# Varying a nanobody against GreA

An arginine on a strand of the transcription elongation factor GreA offered a binder several kinds of chemistry at once: a positive charge, hydrogen-bond donors and a flat face to lie against. All the complexes described here were modeled, and the binding outcomes were predicted from them rather than measured.

Target sequence: MSADPRKRLEEEIQALEKELREELPRALKTAAALGDLSENADYQAARERQDLVKARLAQLKQRLADLSLINFDKIPRDRISLGSTVLLLDVDKNEEITYKLVTSEDANVGQGLISTTSPIGRSLLNKREGDTVEVRIPSGVRTFEILRFSTMHDPQN

Starting nanobody: QLQLVESGGGLVQAGGSMRLSCAASRNPDIPYMGWHRQAPGKQRELVAKIVMSFIDYADSVKGRFTISRDNTKNTVYLQMNSLKVEDTAVYYCAAGTYGRRGFYWGQGTQVTVSS

A model of the two together, with the target as the first chain:
């Protein structure tokens, strides 16, 4: 069984769209029929869930659109690539750190989402377990050993 | 501000079993969860970890302890079988988030194995 991240996103989108189309309108209608006191509690809870579902759907649809721009078949399975999660050993500090390689549009260094075009991202592309990379960053040169990685083809990536 | 809540510790006889649980607040995408322990007078040591799909155990617990994870609940478990007196320690849940050096830690739960 292959782990297709687009299929997982599509399934979550479908489930949330069903909730938004069927369950939440029913809950709102039921809450509104109970009058003002129920409207303050049950109606507000249903409205808050509706807003959360809409926000989540927008996020998921954007992620699906971004994945659709990627030629998934060209993403390698046996080396670090776009979408990979990578466990590194910082050799100088003897500390482990985990990154995910993303597009520049999705990068957030503070949250460990590094661009494939950044110095560390470029150095990790096409590497495997046991490889050592040296990365020039603003604070100097860092040496990392690649302990583990997964690709977007792997479950639990 | 990630919070970890451990449960399941206590007193158990040697040879017995115990299951620890640790639930993480908020963040559903935590790549690293694990258990460390600290016996009296000793340094904190790794017991077991899950990173992505990889599981690693300390040599002293291999075959006796099993770590598992429920990603839908952001919860990690440690099943401890065939417990020995030397397993007595405070057990800490650890979580490593993306880009952070070091771990978020739980407050620890005491496990005492009596002979």

Numbering runs sequentially along each chain, without an antibody scheme. The target's arginine, Arg148, met Met52, Phe54 and Asp56 of the binder's CDR2 loop, while CDR3 lay along the target strand carrying Thr98. Each variant was built on and compared with the baseline, the best design up to that point.

1. The call for D56F+Y98T+R100F was that predicted binding went sharply down. Binder Asp56 had formed a salt bridge with target Arg148, and binder Tyr98 had rested against target Thr85, Thr98, Tyr99, Lys100 and Gly112. The variant removed that acid and that ring, along with a peripheral CDR3 arginine, so no single change could be blamed.

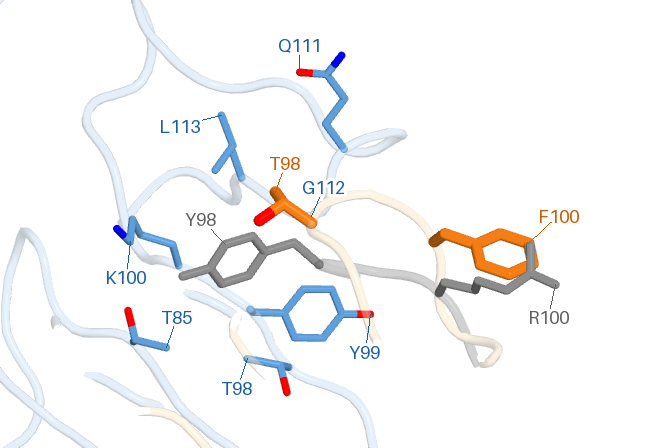
Y98T+R100F is overlaid on the baseline pose, with old side chains in gray, new ones in orange and target residues, including Thr85, Tyr99 and Lys100, in blue. Dashes in these pictures mark polar contacts in a single prediction; the text goes by what most predictions agree on, which may be fewer bonds.

2. When F54I+Y98P was modeled, the complex was greatly destabilized. The binder lost the rings that had lain against target Arg148 and the patch around target Tyr99, and no reliable arrangement emerged. Proline may also have distorted the CDR3 backbone.

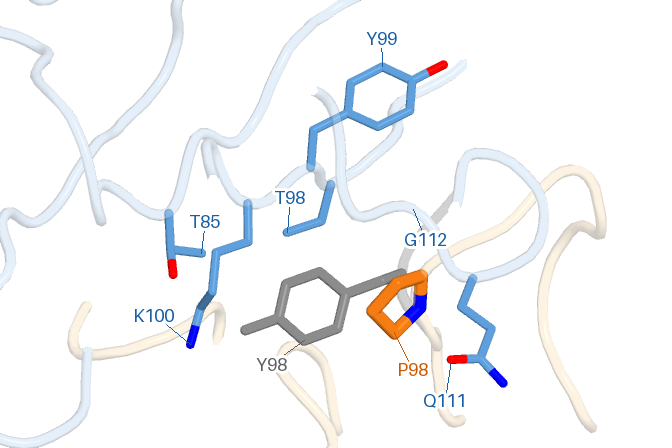
Y98P is overlaid on the baseline pose beside target Thr85, Tyr99 and Lys100.

3. Under the G99Y variant, interaction with the target was predicted to be strongly disfavoured. Binder Gly99 had made a backbone-to-backbone hydrogen bond with target Thr98. Glycine lets main chains approach closely and bend unusually, and a bulky side chain probably spoiled that fit.

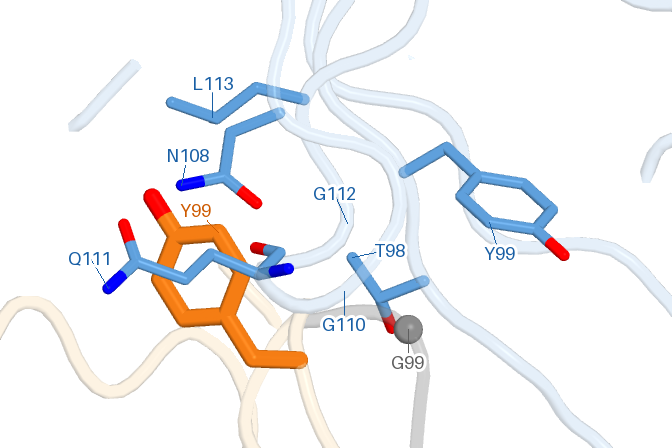
G99Y is overlaid on the baseline pose near target Thr98, Tyr99 and Gln111.

4. According to the model, F54Y+R100E likely diminished binding severely. Binder Phe54 had leaned on target Arg148, whereas binder Arg100 had only grazed target Glu96 and Ile97. Placing an acid near that glutamate may have caused repulsion, though there was no dependable structure to confirm it.

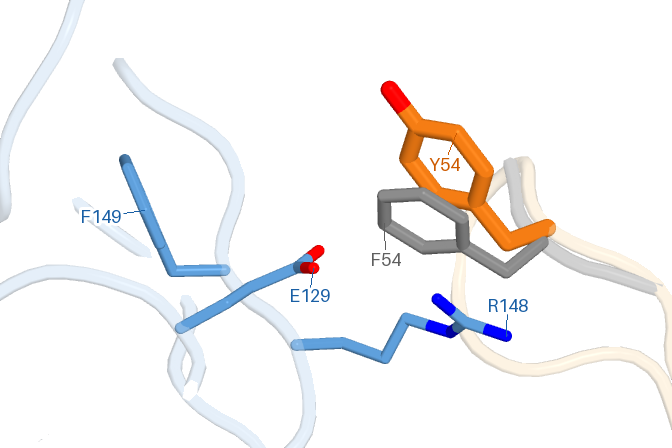
F54Y is overlaid on the baseline pose near target Glu129, Arg148 and Phe149.

5. The F54Y change alone seemed to hurt predicted binding. The loss was milder than in the previous variant, suggesting that R100E had added harm there. Tyrosine retained a ring that could meet target Arg148, but its placement was uncertain and the contacts did not explain the decline.

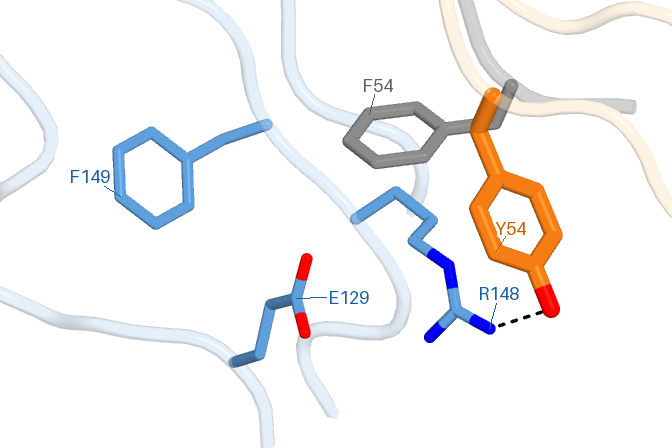
F54Y is shown with target Glu129, Arg148 and Phe149.

6. With Y98E, the modeled association seemed to deteriorate badly. This isolated the CDR3 ring that had covered target Thr85, Tyr99 and their neighbours. Glutamate lacks a broad face and is costly to bury, which apparently outweighed any attraction to target Lys100.

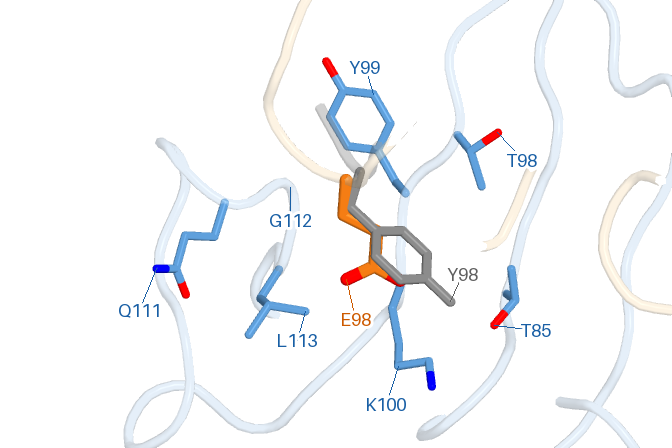
Y98E is overlaid on the baseline pose among target Thr85, Tyr99 and Lys100.

7. For S53Q, the prediction was that binding went up. Ser53 in the binder's CDR2 had only brushed target Pro155 and Gln156, but glutamine lay against target Asp154 and hydrogen-bonded to it, probably thanks to its longer reach. Binder Met52 also gained contact with target Leu87, while framework Asn71 lost its hydrogen bond to target Gln156. This variant became the baseline.

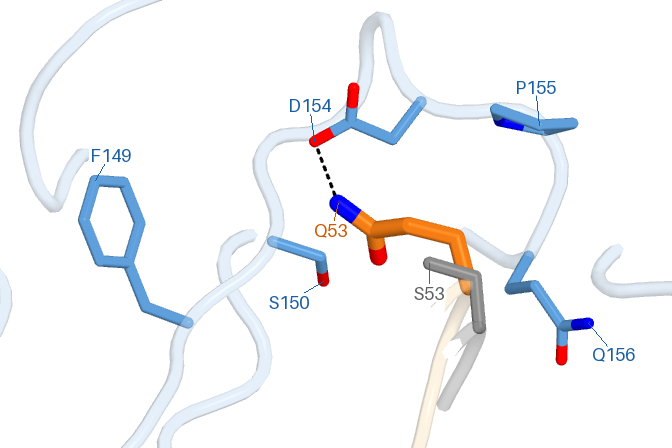
S53Q is shown with target Asp154, Pro155 and Gln156.

8. Modeling F54M left the complex markedly destabilized. Methionine is hydrophobic, like the phenylalanine it replaced, but flexible and without a ring. The result suggested that target Arg148 preferred a flat aromatic partner, as in cation–π stacking.

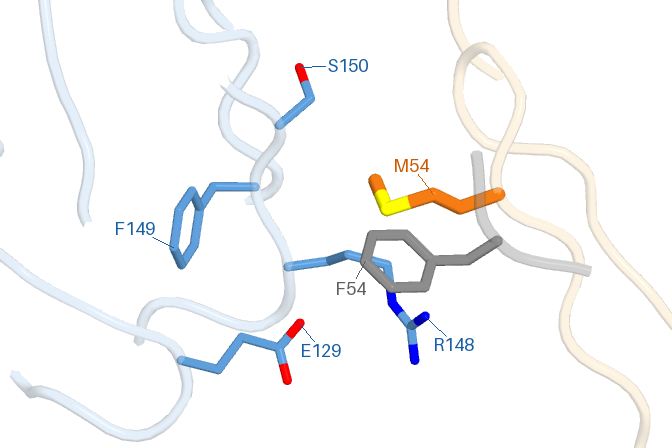
F54M is shown with target Glu129, Arg148 and Ser150.

9. Under V51Q+Y98F, the computed interaction was strongly favoured. Binder Val51 had made only glancing contact with target Leu87, whereas Gln51 hydrogen-bonded to target Arg148. Binder Phe98 covered the same patch as tyrosine, without the hydrogen bond to target Thr85 seen in the baseline. Elsewhere, binder Met52 left target Leu87, binder Gln53 lost its bond to target Asp154, and binder Lys49 came near the like-charged target Arg148. The new glutamine bond was a plausible source of the gain, but neither change was tested alone. Both entered the baseline.

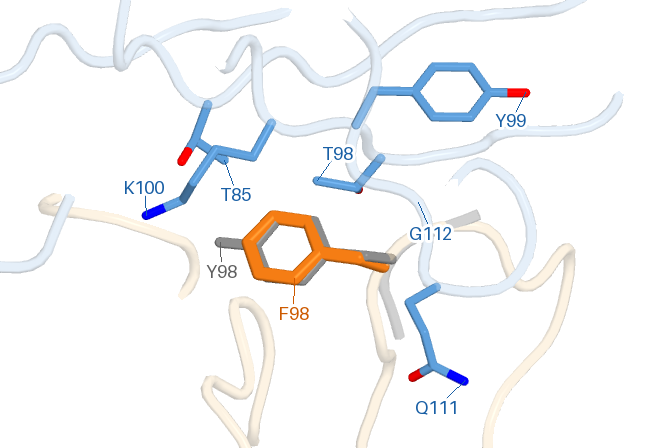
Y98F is shown with target Thr85, Tyr99 and Lys100.

10. By the model's account, F54W+R100W likely weakened binding a great deal. Tryptophan may have been too large for the place binder Phe54 held against target Arg148, or ill suited to the polar surroundings of target Glu96. No convincing complex emerged to separate these explanations.

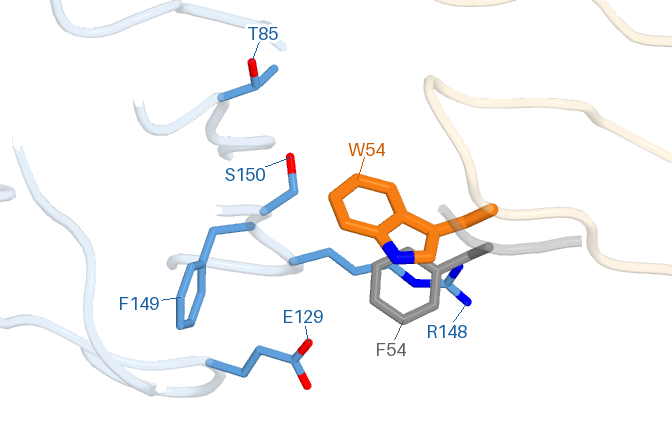
F54W is shown with target Glu129, Arg148 and Phe149.

11. The M52F+R101Y changes seemed to hurt predicted binding severely. Binder Met52 had fitted against target Thr85, Arg148, Phe149 and Ser150, where a rigid ring might not settle. Binder Arg101 had formed salt bridges with target Asp90 and Glu95, despite the nearby positive charges of target Lys93 and Arg142. Neutral tyrosine could not replace those bridges, and either change could have been responsible.

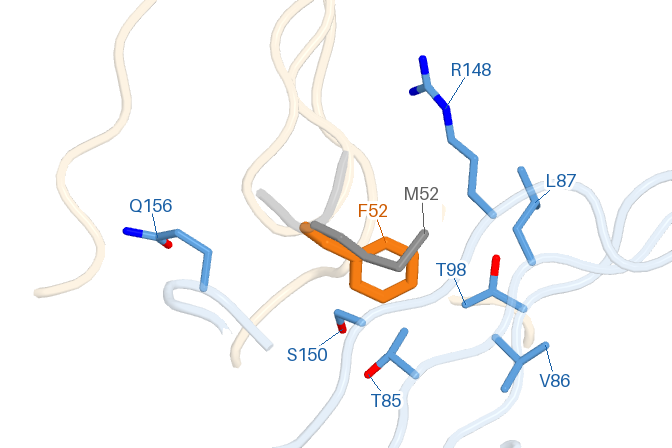
M52F is overlaid on the baseline pose near target Thr85, Leu87 and Arg148.

12. With K49E+Q53H+D56Q, the computed association seemed to deteriorate steeply. Replacing binder Lys49 removed a like charge near target Arg148, but replacing binder Asp56 removed the salt bridge to that same arginine. Histidine may also have fitted less well than Gln53 against target Ser150, Asp154 and Pro155.

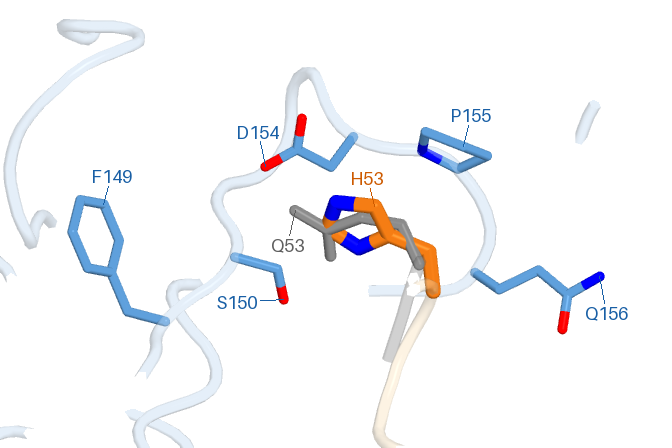
Q53H is shown with target Ser150, Asp154 and Pro155.

13. The call for F54Y on the current baseline was that predicted binding stayed about flat. Binder Tyr54 still lay against target Arg148 and added a hydrogen bond to target Glu129, while binder Gln53 regained its bond to target Asp154. These bonds may only have repaid the cost of displacing water. The contrast with variant 5 suggested that tolerance depended on the rest of the binder. The change was not kept.

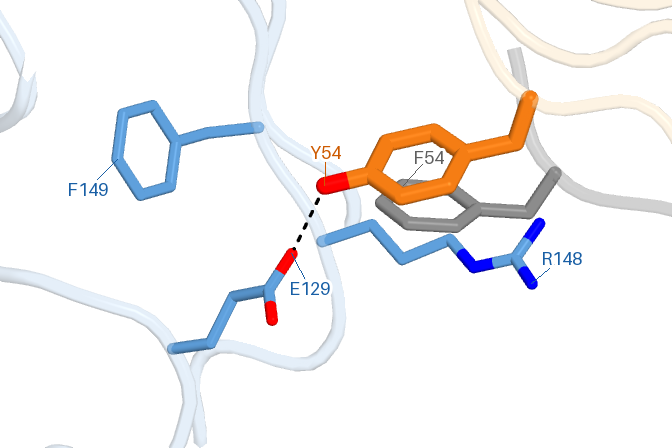
F54Y is shown beside target Glu129, Arg148 and Phe149.

14. When D56Y was modeled, the complex was heavily destabilized. Here the binder's salt bridge to target Arg148 was removed with no accompanying change. An additional aromatic ring was apparently no substitute for the negative charge.

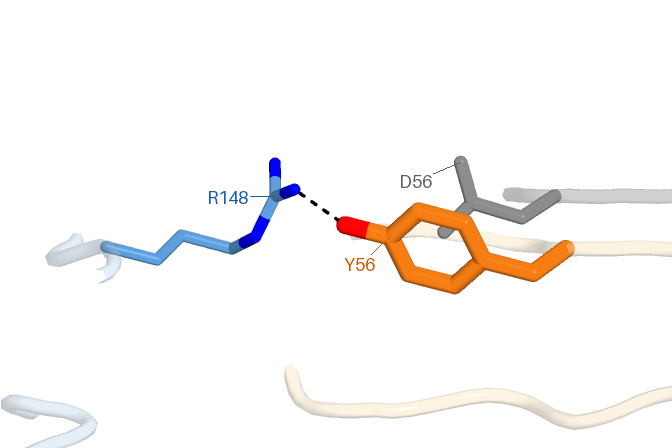
D56Y is shown with target Arg148.

15. Under D29F+Q51S+G99D, interaction was expected to be strongly disfavoured. In the binder's CDR1, phenylalanine could not keep Asp29's salt bridge with target Lys100. Serine was probably too short to reach target Arg148, and replacing binder Gly99 again endangered the backbone bond to target Thr98. Their separate contributions remained unknown.

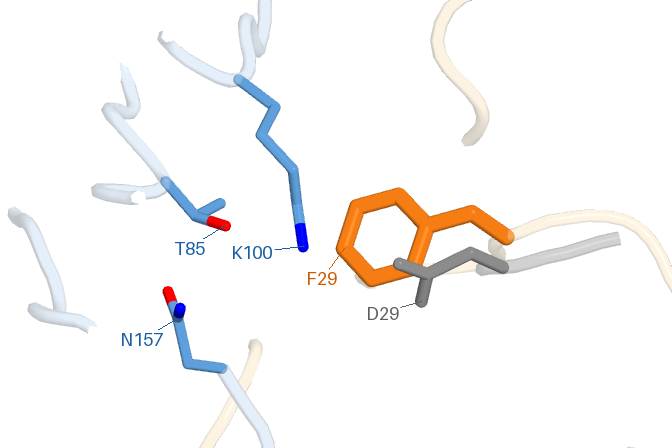
D29F is overlaid on the baseline pose near target Thr85, Lys100 and Asn157.

16. From what the model said, D29E+Y32E+F98Y likely enhanced binding. Binder Glu29 kept the salt bridge to target Lys100 with a longer side chain, and binder Tyr98 restored the hydrogen bond to target Thr85. CDR1 position 32 had no lasting target contact before or after. Binder Ile50 also gained contact with target Asn157, and binder Met52 with target Val86 and Leu87. No change could be credited alone, and all were kept.

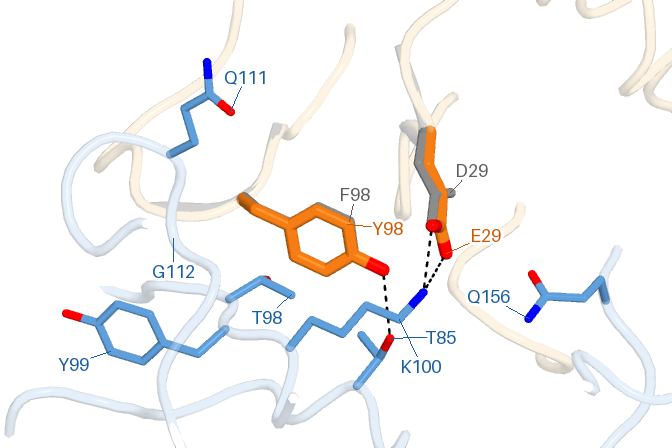
F98Y+D29E is shown with target Thr85, Tyr99 and Lys100.

Variant 16 was the best design overall, predicted to bind far better than the start. It carried D29E+Y32E+V51Q+S53Q, with position 98 back at tyrosine.

Final nanobody: QLQLVESGGGLVQAGGSMRLSCAASRNPEIPEMGWHRQAPGKQRELVAKIQMQFIDYADSVKGRFTISRDNTKNTVYLQMNSLKVEDTAVYYCAAGTYGRRGFYWGQGTQVTVSS

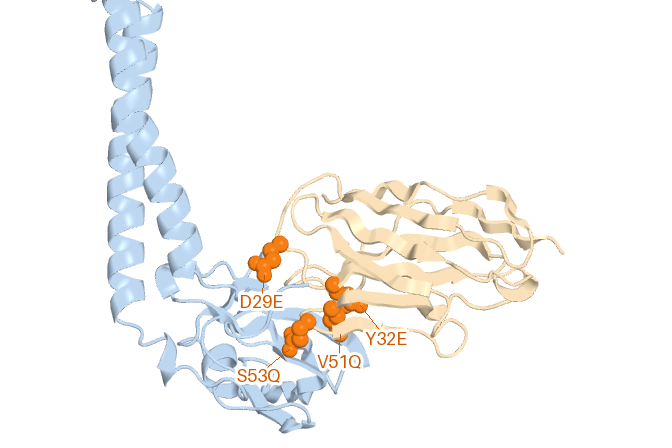
The final complex is shown with the target in pale blue, the binder in pale orange and the side chains that differ from the start as orange spheres.

The predictions favoured a binder whose CDR2 surrounded target Arg148 with complementary chemistry: an acid at 56, a phenyl ring at 54 and a hydrogen-bonding glutamine at 51. Beside these, the best design kept a flexible methionine at 52 against the target's strands and a glutamine at 53 reaching target Asp154. In CDR3, the favoured designs had tyrosine or phenylalanine at 98, glycine at 99 for backbone pairing, and arginine at 101 facing target Asp90 and Glu95. In CDR1, an acid at 29 matched target Lys100.

The clearest things to avoid, each predicted from a single change, were losing the binder's ring at 54 or 98, replacing its acid at 56 with tyrosine, and adding bulk at 99. Replacing binder Met52, Arg100 or Arg101 also fared poorly in the models, although those positions were only ever changed together with others.